The binder covers a patch of a Knr4/Smi1-like domain-containing protein from Planctomycetia, where a helix bearing methionine and tryptophan side chains lies beside a glycine-rich loop and several charged residues. The binder is a 65-residue minibinder with three helices. All structures and binding effects here are predictions from computer models, not measurements.

Target sequence: MRKLWARIKAALRASAPDRLAVLAGGATPEVIADAETRLGVTLPVDVRESYAVHNGSGDADVLAHRTMGLIDVPLLSLDAVVRDREMWLGWWEDGSFDDRRADPRGPVRAQWWCRGWVPVTWDGGGDHLCIDLDPASGGVSGQVIYFCHEVGPVEVVAPSWRAYLEGYAADLESGRLRFEGGELVALG

Starting binder: MTKDELKALLLEVAEEEGLDITEGSEEQEDAMRLFYGPNPNGEDDSAEENKEAFREVLRELAKKR

Here is the predicted structure of the unmutated complex.
């Protein structure tokens, strides 16, 4: 995991170095365990290893969403993960979404929120990449899904957090994604 | 309305309500989080509709303080 973040950071240093200034250090095992207790879940090993390297990026956009358009986004700290999940879960459980219909592609539960979804990014609006710990039939626990505030869950974007980060790092290294003028753009 | 236009509209409403919320602040981010849950179509709604939604959000934030 540390080597994977080093690849992402090397690409950011080359074309968007200002974003590295607010990238947090790793969470301790105690901070990770506290977050798991507050969430009521056991995070996948690759997610825990990732947070042991960096516990959020503040407002620095170090990752990307692609499902509803290409946008660079921050990594949520574990405290922000807990806060954002509590907000969505609170609305889900109080019936705020009872009249909404979700129609995701692939093995994602067709509901507006799920206790098993852990948001780890935020686009400055209502969209997240989530770690999915309660997939629909044919899914893999720990798969990464895209949640859109307008339409609900949309799709699986990677089979794991490690696979998401590997794909993102490779896209930056190949130039399929690059930062131009402080904006993430796709080539091709 | 774009997300950036909605963020700017929130700051306008905060100023009208006499609240000191700055661009990029934690308060602005918290308000946007509370807005998008109950307002899934905010980008399609009018500025007037979104102003009223932001007033409700700002009242909610004030209760938590």
């Amino acid at each position: 995991m540390r080597k994977l973040w080093a690849r992402i950071k090397a690409a950011l240093r080359a074309s968007a170095p200002d974003r590295l200034a607010v990238l947090a250090g790793g969470a301790t095992p105690e901070v990770i365990a506290d977050a798991e207790t507050r969430l009521g879940v056991t995070l996948p090993v690759d997610v825990r290893e990732s947070y042991a390297v960096h516990n959020g990026s503040g407002d620095a956009d170090v990752l990307a969403h692609r499902t509803m358009g290409l946008i660079d986004v921050p990594l949520l700290s574990l405290d922000a993960v807990v806060r954002d999940r509590e907000m969505w879960l609170g609305w889900w459980e109080d019936g705020s979404f009872d009249d909404r219909r979700a129609d995701p592609r692939g093995p994602v539960r067709a509901q507006w929120w799920c206790r098993g979804w852990v948001p780890v990014t935020w686009d400055g609006g209502g969209d997240h990449l989530c770690i999915d710990l309660d997939p629909a039939s044919g899914g893999v626990s720990g798969q990464v899904i895209y949640f859109c505030h307008e339409v609900g869950p949309v799709e699986v974007v990677a089979p794991s957090w490690r696979a998401y980060l590997e794909g993102y790092a490779a896209d930056l290294e190949s130039g399929r994604l690059r930062f131009e003028g402080g904006e993430l753009v796709a080539l091709g | 309305m774009t997300k950036d236009e909605l963020k700017a509209l929130l700051l306008e409403v905060a100023e009208e309500e006499g609240l000191d919320i700055t661009e990029g602040s934690e308060e602005q981010e918290d308000a946007m989080r509370l807005f998008y849950g109950p307002n899934p179509n905010g980008e399609d709604d009018s500025a007037e509709e979104n102003k009223e939604a932001f007033r409700e959000v700002l009242r909610e934030l004030a209760k938590k303080r």

Each candidate makes one replacement in the working design, the best binder so far, and is compared with it.

Binder Glu29, in helix 2, rests against the target's Trp122. Does Glu29Lys reduce predicted binding?

Result: No, it increases it, and Lys29 joins the working design. The lysine keeps the Trp122 contact and adds a salt bridge to target Asp59, while binder Met32 also reaches Trp122. The new charge pairing probably outweighs the loss of hydrogen bonds to target Arg100 and His149.

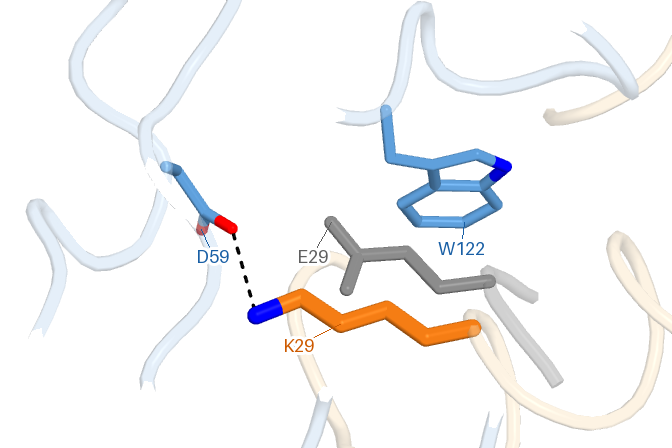
Glu29Lys beside target Asp59 and Trp122, with the old side chain gray, the new one orange and target residues blue. Each close-up shows one of several predicted models, with close polar atoms joined by dashes; some don't hold up in repeat predictions, and the text doesn't count them.

Binder Tyr36, in helix 2, lies against the target's Gly125, Gly126 and His149. How is predicted binding affected by Tyr36Leu?

Result: Negatively, so tyrosine stays. Leucine gains a backbone hydrogen bond to His149 but loses Gly126. It lacks both the flat ring and the hydroxyl of tyrosine, either of which could matter against exposed loop backbone.

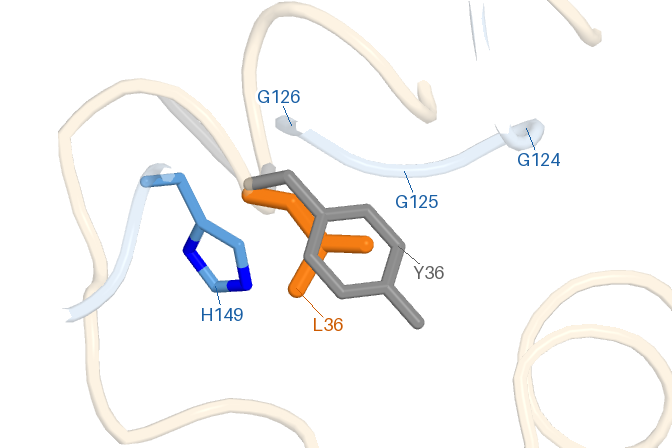
Tyr36Leu with target Gly124, Gly125, Gly126 and His149.

Binder Met32, in helix 2, touches the target's Trp122. Is the expected effect of Met32Phe on affinity enhancing, neutral or detrimental?

Result: Detrimental, and Met32 is kept. The model finds no reliable binding arrangement. A flexible methionine may fit around the tryptophan where a rigid ring cannot.

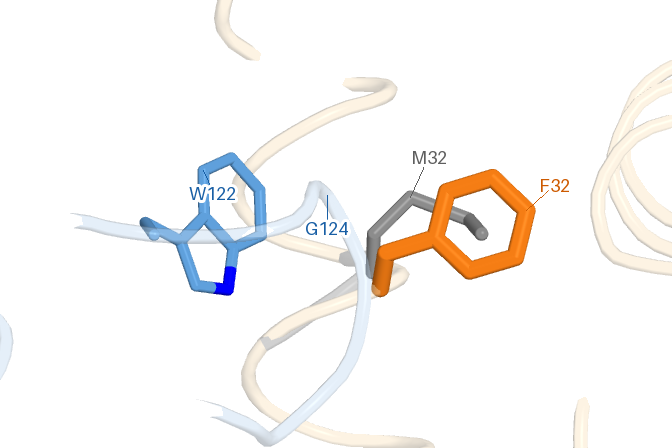
Met32Phe with target Trp122 and Gly124.

Binder Pro40, in the loop after helix 2, sits against the target's Arg100. Does Pro40Tyr disrupt the modelled association?

Result: No, association is essentially unaffected, and the working design keeps proline. Tyrosine lies against target His149 and Glu150 instead. Contacts are gained and lost elsewhere, including the loss of binder Met32's contact with Trp122, and they seem to cancel.

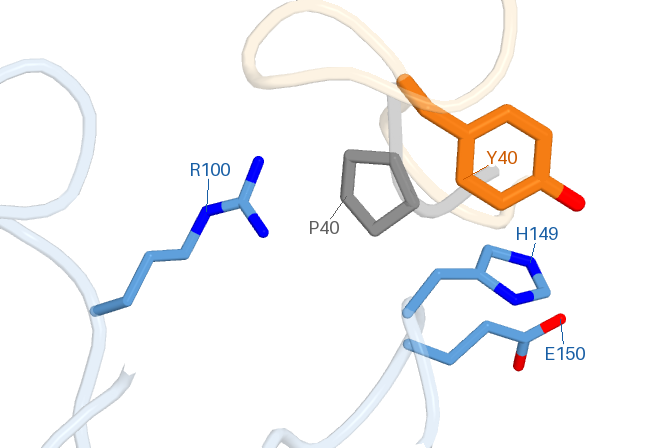
Pro40Tyr with target Arg100, His149 and Glu150.

Binder Arg33, in helix 2, touches the target's Met87 and Trp122 and forms a salt bridge with Asp84, close to the positive Arg83. Does Arg33Leu reduce predicted binding?

Result: No, it increases it, and Leu33 is carried forward. Leucine nestles against target Asp84, Met87 and Trp88, and binder Leu34 now reaches Trp91. Nonpolar packing and relief from repulsion by Arg83 are probably worth more than the salt bridge.

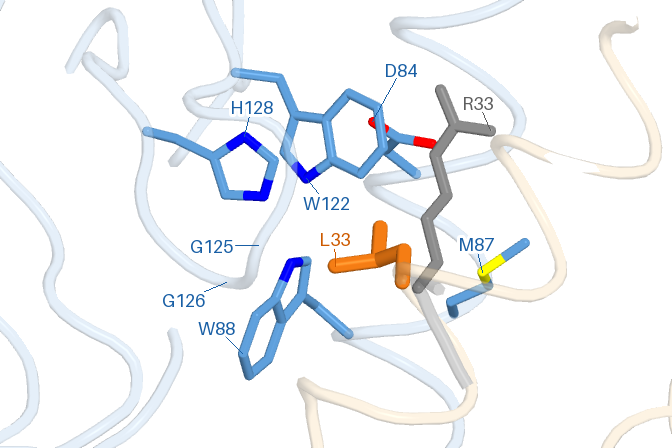
Arg33Leu with target Asp84, Met87, Trp88 and Trp122.

Binder Lys29 pairs with the target's Asp59 and leans on Trp122. How is predicted binding affected by Lys29Phe?

Result: Very negatively, so lysine remains. No dependable complex emerges. Phenylalanine, like the original glutamate, cannot form a salt bridge with Asp59, which suggests that positive charge is what suits this position.

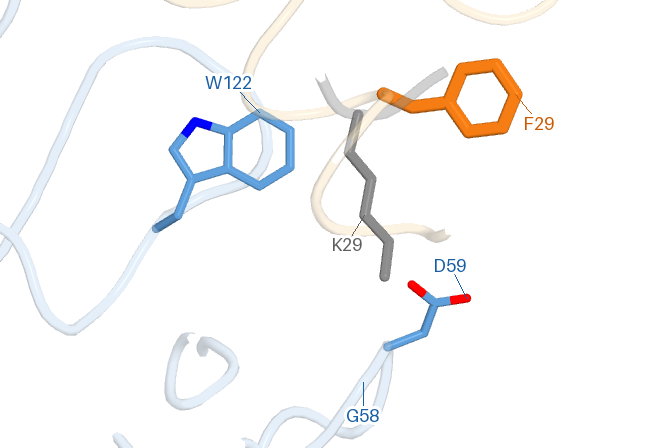
Lys29Phe laid onto the earlier design's pose, with target Gly58, Asp59 and Trp122.

Binder Lys64, near the end of helix 3, only grazes the target's Met87. Is Lys64His predicted to be enhancing, neutral or detrimental?

Result: Strongly detrimental, and it is dropped. The model cannot place the binder with confidence. So slight a contact does not explain the loss.

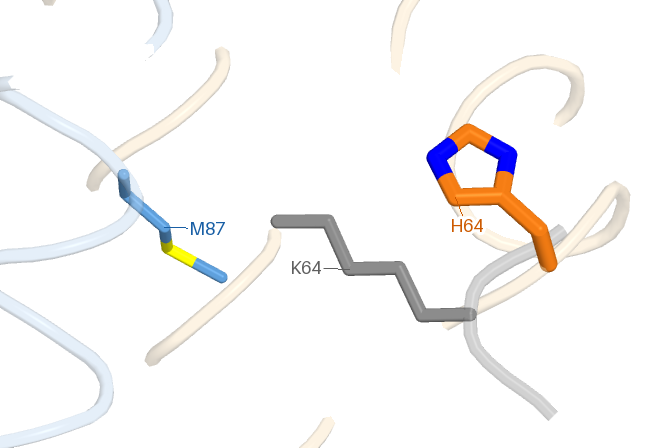
Lys64His with target Met87.

Binder Leu34, in helix 2, lies against the target's Met87 and Trp91. Does Leu34His disrupt the modelled association?

Result: Yes, severely, and Leu34 stays. The binding arrangement becomes uncertain. Histidine's small, polar ring is probably a poor partner for these nonpolar side chains.

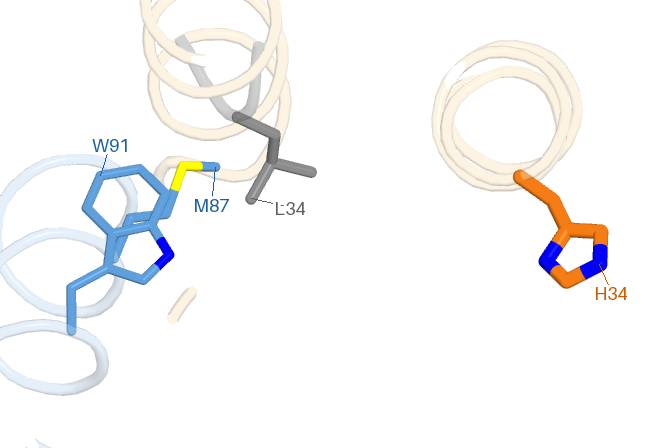
Leu34His laid onto the earlier design's pose, with target Met87 and Trp91.

Binder Gly37, in helix 2, brushes the target's Trp88, Trp91, Phe97 and Arg100. Does Gly37Tyr reduce predicted binding?

Result: Yes, greatly, so glycine is retained. No convincing complex is found. Although aromatic neighbours could favor a ring, the helix may pass too close to leave room for one.

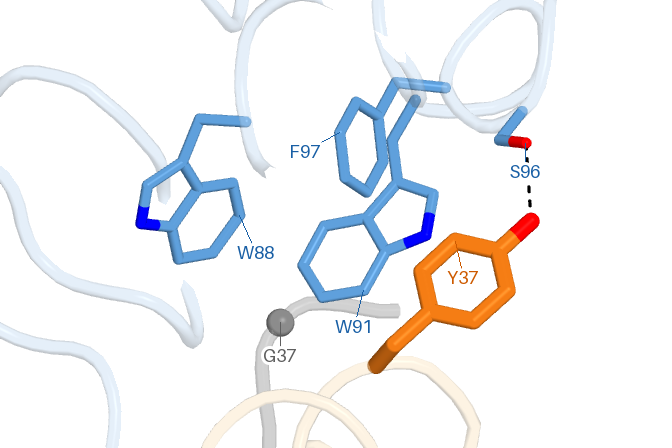
Gly37Tyr with target Trp88, Trp91, Ser96 and Phe97.

Binder Gly24, in the loop before helix 2, makes marginal contact with the target's Asp59. How is predicted binding affected by Gly24Arg?

Result: Very negatively, and the working design is unchanged. The binder has no well-defined placement, despite the chance of pairing with Asp59. The loop may need a backbone shape that glycine adopts most easily.

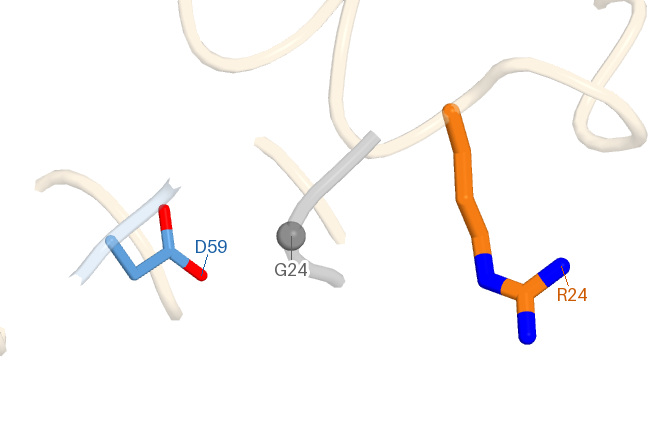
Gly24Arg laid onto the earlier design's pose, with target Asp59.

Binder Lys3, in helix 1, forms a salt bridge with the target's Asp123 and runs along Gly124 and Gly125. Is the expected effect of Lys3Arg enhancing, neutral or detrimental?

Result: Strongly detrimental, so Lys3 stays. The model gives no trustworthy complex. The charge is preserved, so perhaps arginine's broader tip fits this loop poorly.

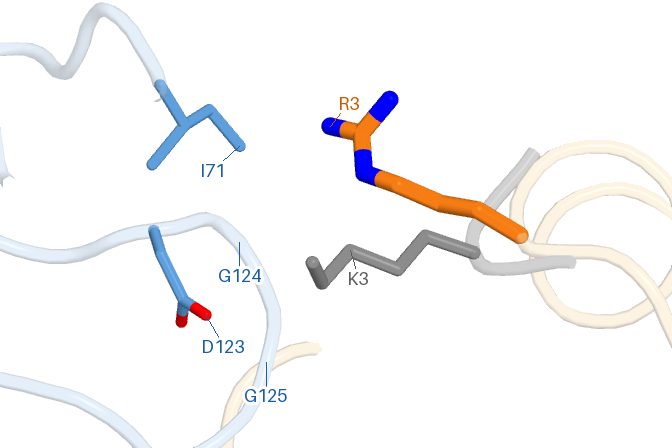
Lys3Arg laid onto the earlier design's pose, with target Ile71, Asp123, Gly124 and Gly125.

Binder Leu33 sits among the target's Asp84, Met87 and Trp88. Does Leu33Phe disrupt the modelled association?

Result: Yes, substantially, and leucine is kept. Phenylalanine reaches further, adding target Trp91 and Trp122, but binder Glu26 loses its salt bridge to Arg83 and binder Asp30 leaves Met87. The bulkier ring may push the start of helix 2 away from the target.

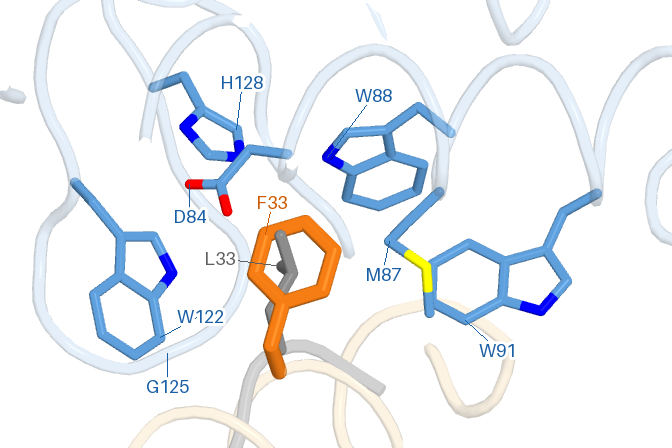
Leu33Phe with target Asp84, Met87, Trp88, Trp91 and Trp122.

Binder Pro38, at the end of helix 2, touches the target's Trp91 and makes a backbone hydrogen bond to Arg100. Does Pro38Lys reduce predicted binding?

Result: No, it increases it, and Lys38 enters the working design. Lysine keeps the Trp91 contact, and the bond to Arg100 passes to binder Gly37. The backbone of binder Pro40 now bonds to target His149, and Tyr36 regains a lapsed contact with Gly126, though Leu34 slips off Met87. Removing the rigid proline may let this segment settle more closely.

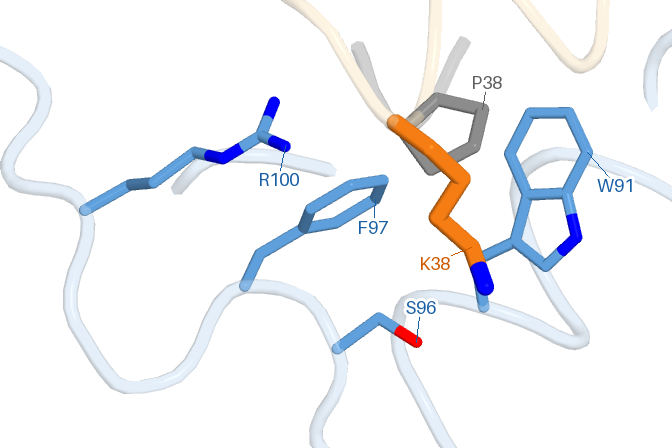
Pro38Lys with target Trp91, Ser96, Phe97 and Arg100.

Binder Tyr36 covers the target's Gly125, Gly126 and His149. How is predicted binding affected by Tyr36Phe?

Result: Very negatively, so tyrosine remains. Phenylalanine touches the same residues, and small shifts elsewhere, such as binder Lys3 leaving target Gly124, hardly explain the drop. Leucine and phenylalanine both lack the hydroxyl, which points to a role for that group, although no hydrogen bond from it is identified.

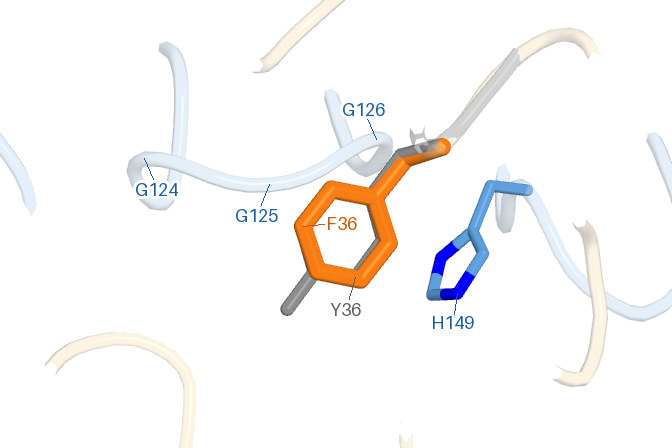
Tyr36Phe with target Gly124, Gly125, Gly126 and His149.

Binder Leu34 now rests only on the target's Trp91. Is Leu34Tyr predicted to be enhancing, neutral or detrimental?

Result: Enhancing, and Tyr34 is adopted. Tyrosine holds on to Trp91 and restores contact with target Met87. Its ring is larger and less polar than histidine's, which probably lets it span this nonpolar surface.

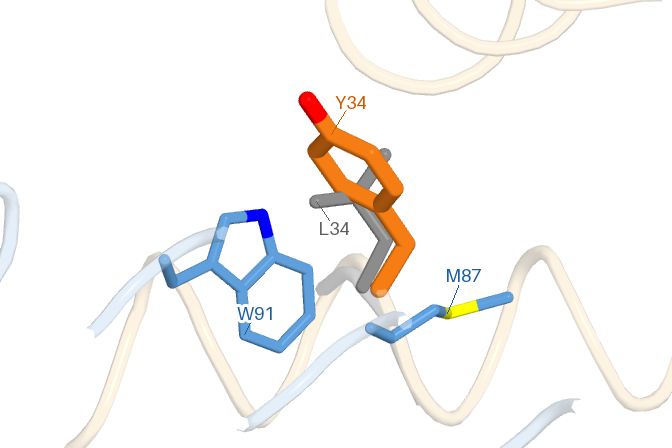
Leu34Tyr with target Met87 and Trp91.

Binder Pro40 touches the target's Arg100, and its backbone bonds to His149. Does Pro40Arg disrupt the modelled association?

Result: Yes, severely, and proline stays. No reliable arrangement is found. Since uncharged tyrosine was tolerated in an earlier working design, positive charge beside Arg100 is a likelier cause than the loss of proline alone.

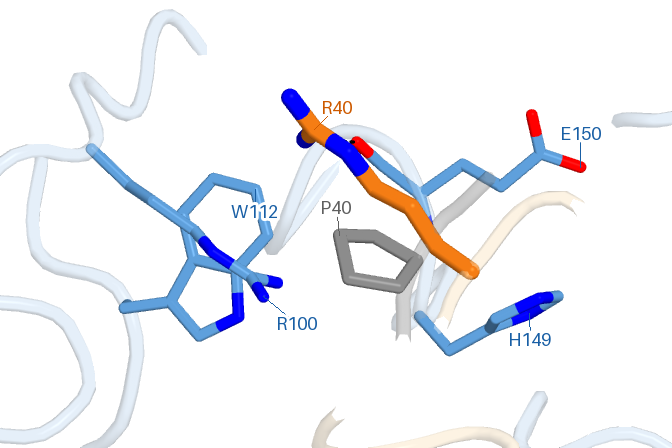
Pro40Arg with target Arg100, Trp112, His149 and Glu150.

The best design overall is Glu29Lys + Arg33Leu + Pro38Lys + Leu34Tyr. It is predicted to bind far better than the starting binder, and its interface is modelled with confidence.

Final binder: MTKDELKALLLEVAEEEGLDITEGSEEQKDAMLYFYGKNPNGEDDSAEENKEAFREVLRELAKKR

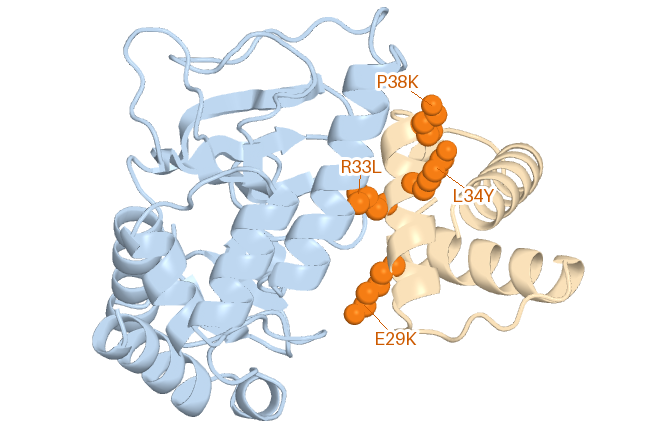
The final complex, with the target pale blue, the binder pale orange and the side chains that differ from the start as orange spheres.

For this target, the predictions favor an interface carried by binder helix 2, with a nonpolar centre. Position 33 suits a medium-sized leucine against target Met87, Trp88 and Trp122, and position 34 a tyrosine across Met87 and Trp91. Flexible Met32 lies on Trp122, Tyr36 with its hydroxyl covers the glycine loop and His149, and Gly37 allows a close approach to Arg100.

Around that centre, the models favor complementary charges: binder Lys29 for target Asp59, Lys3 for Asp123, and Glu26 and Asp30 for Arg83, though the acidic pair is untested by replacement. Binder Lys38 does better than proline, lying on target Trp91 and, in the final model, hydrogen bonding to Ser96.

The predictions argue against bulky rings at binder positions 29, 32, 33 and 37, histidine at 34, and arginine at 3, 33 or 40. They also favor leaving Gly24 and Lys64 alone, even though these hardly touch the target.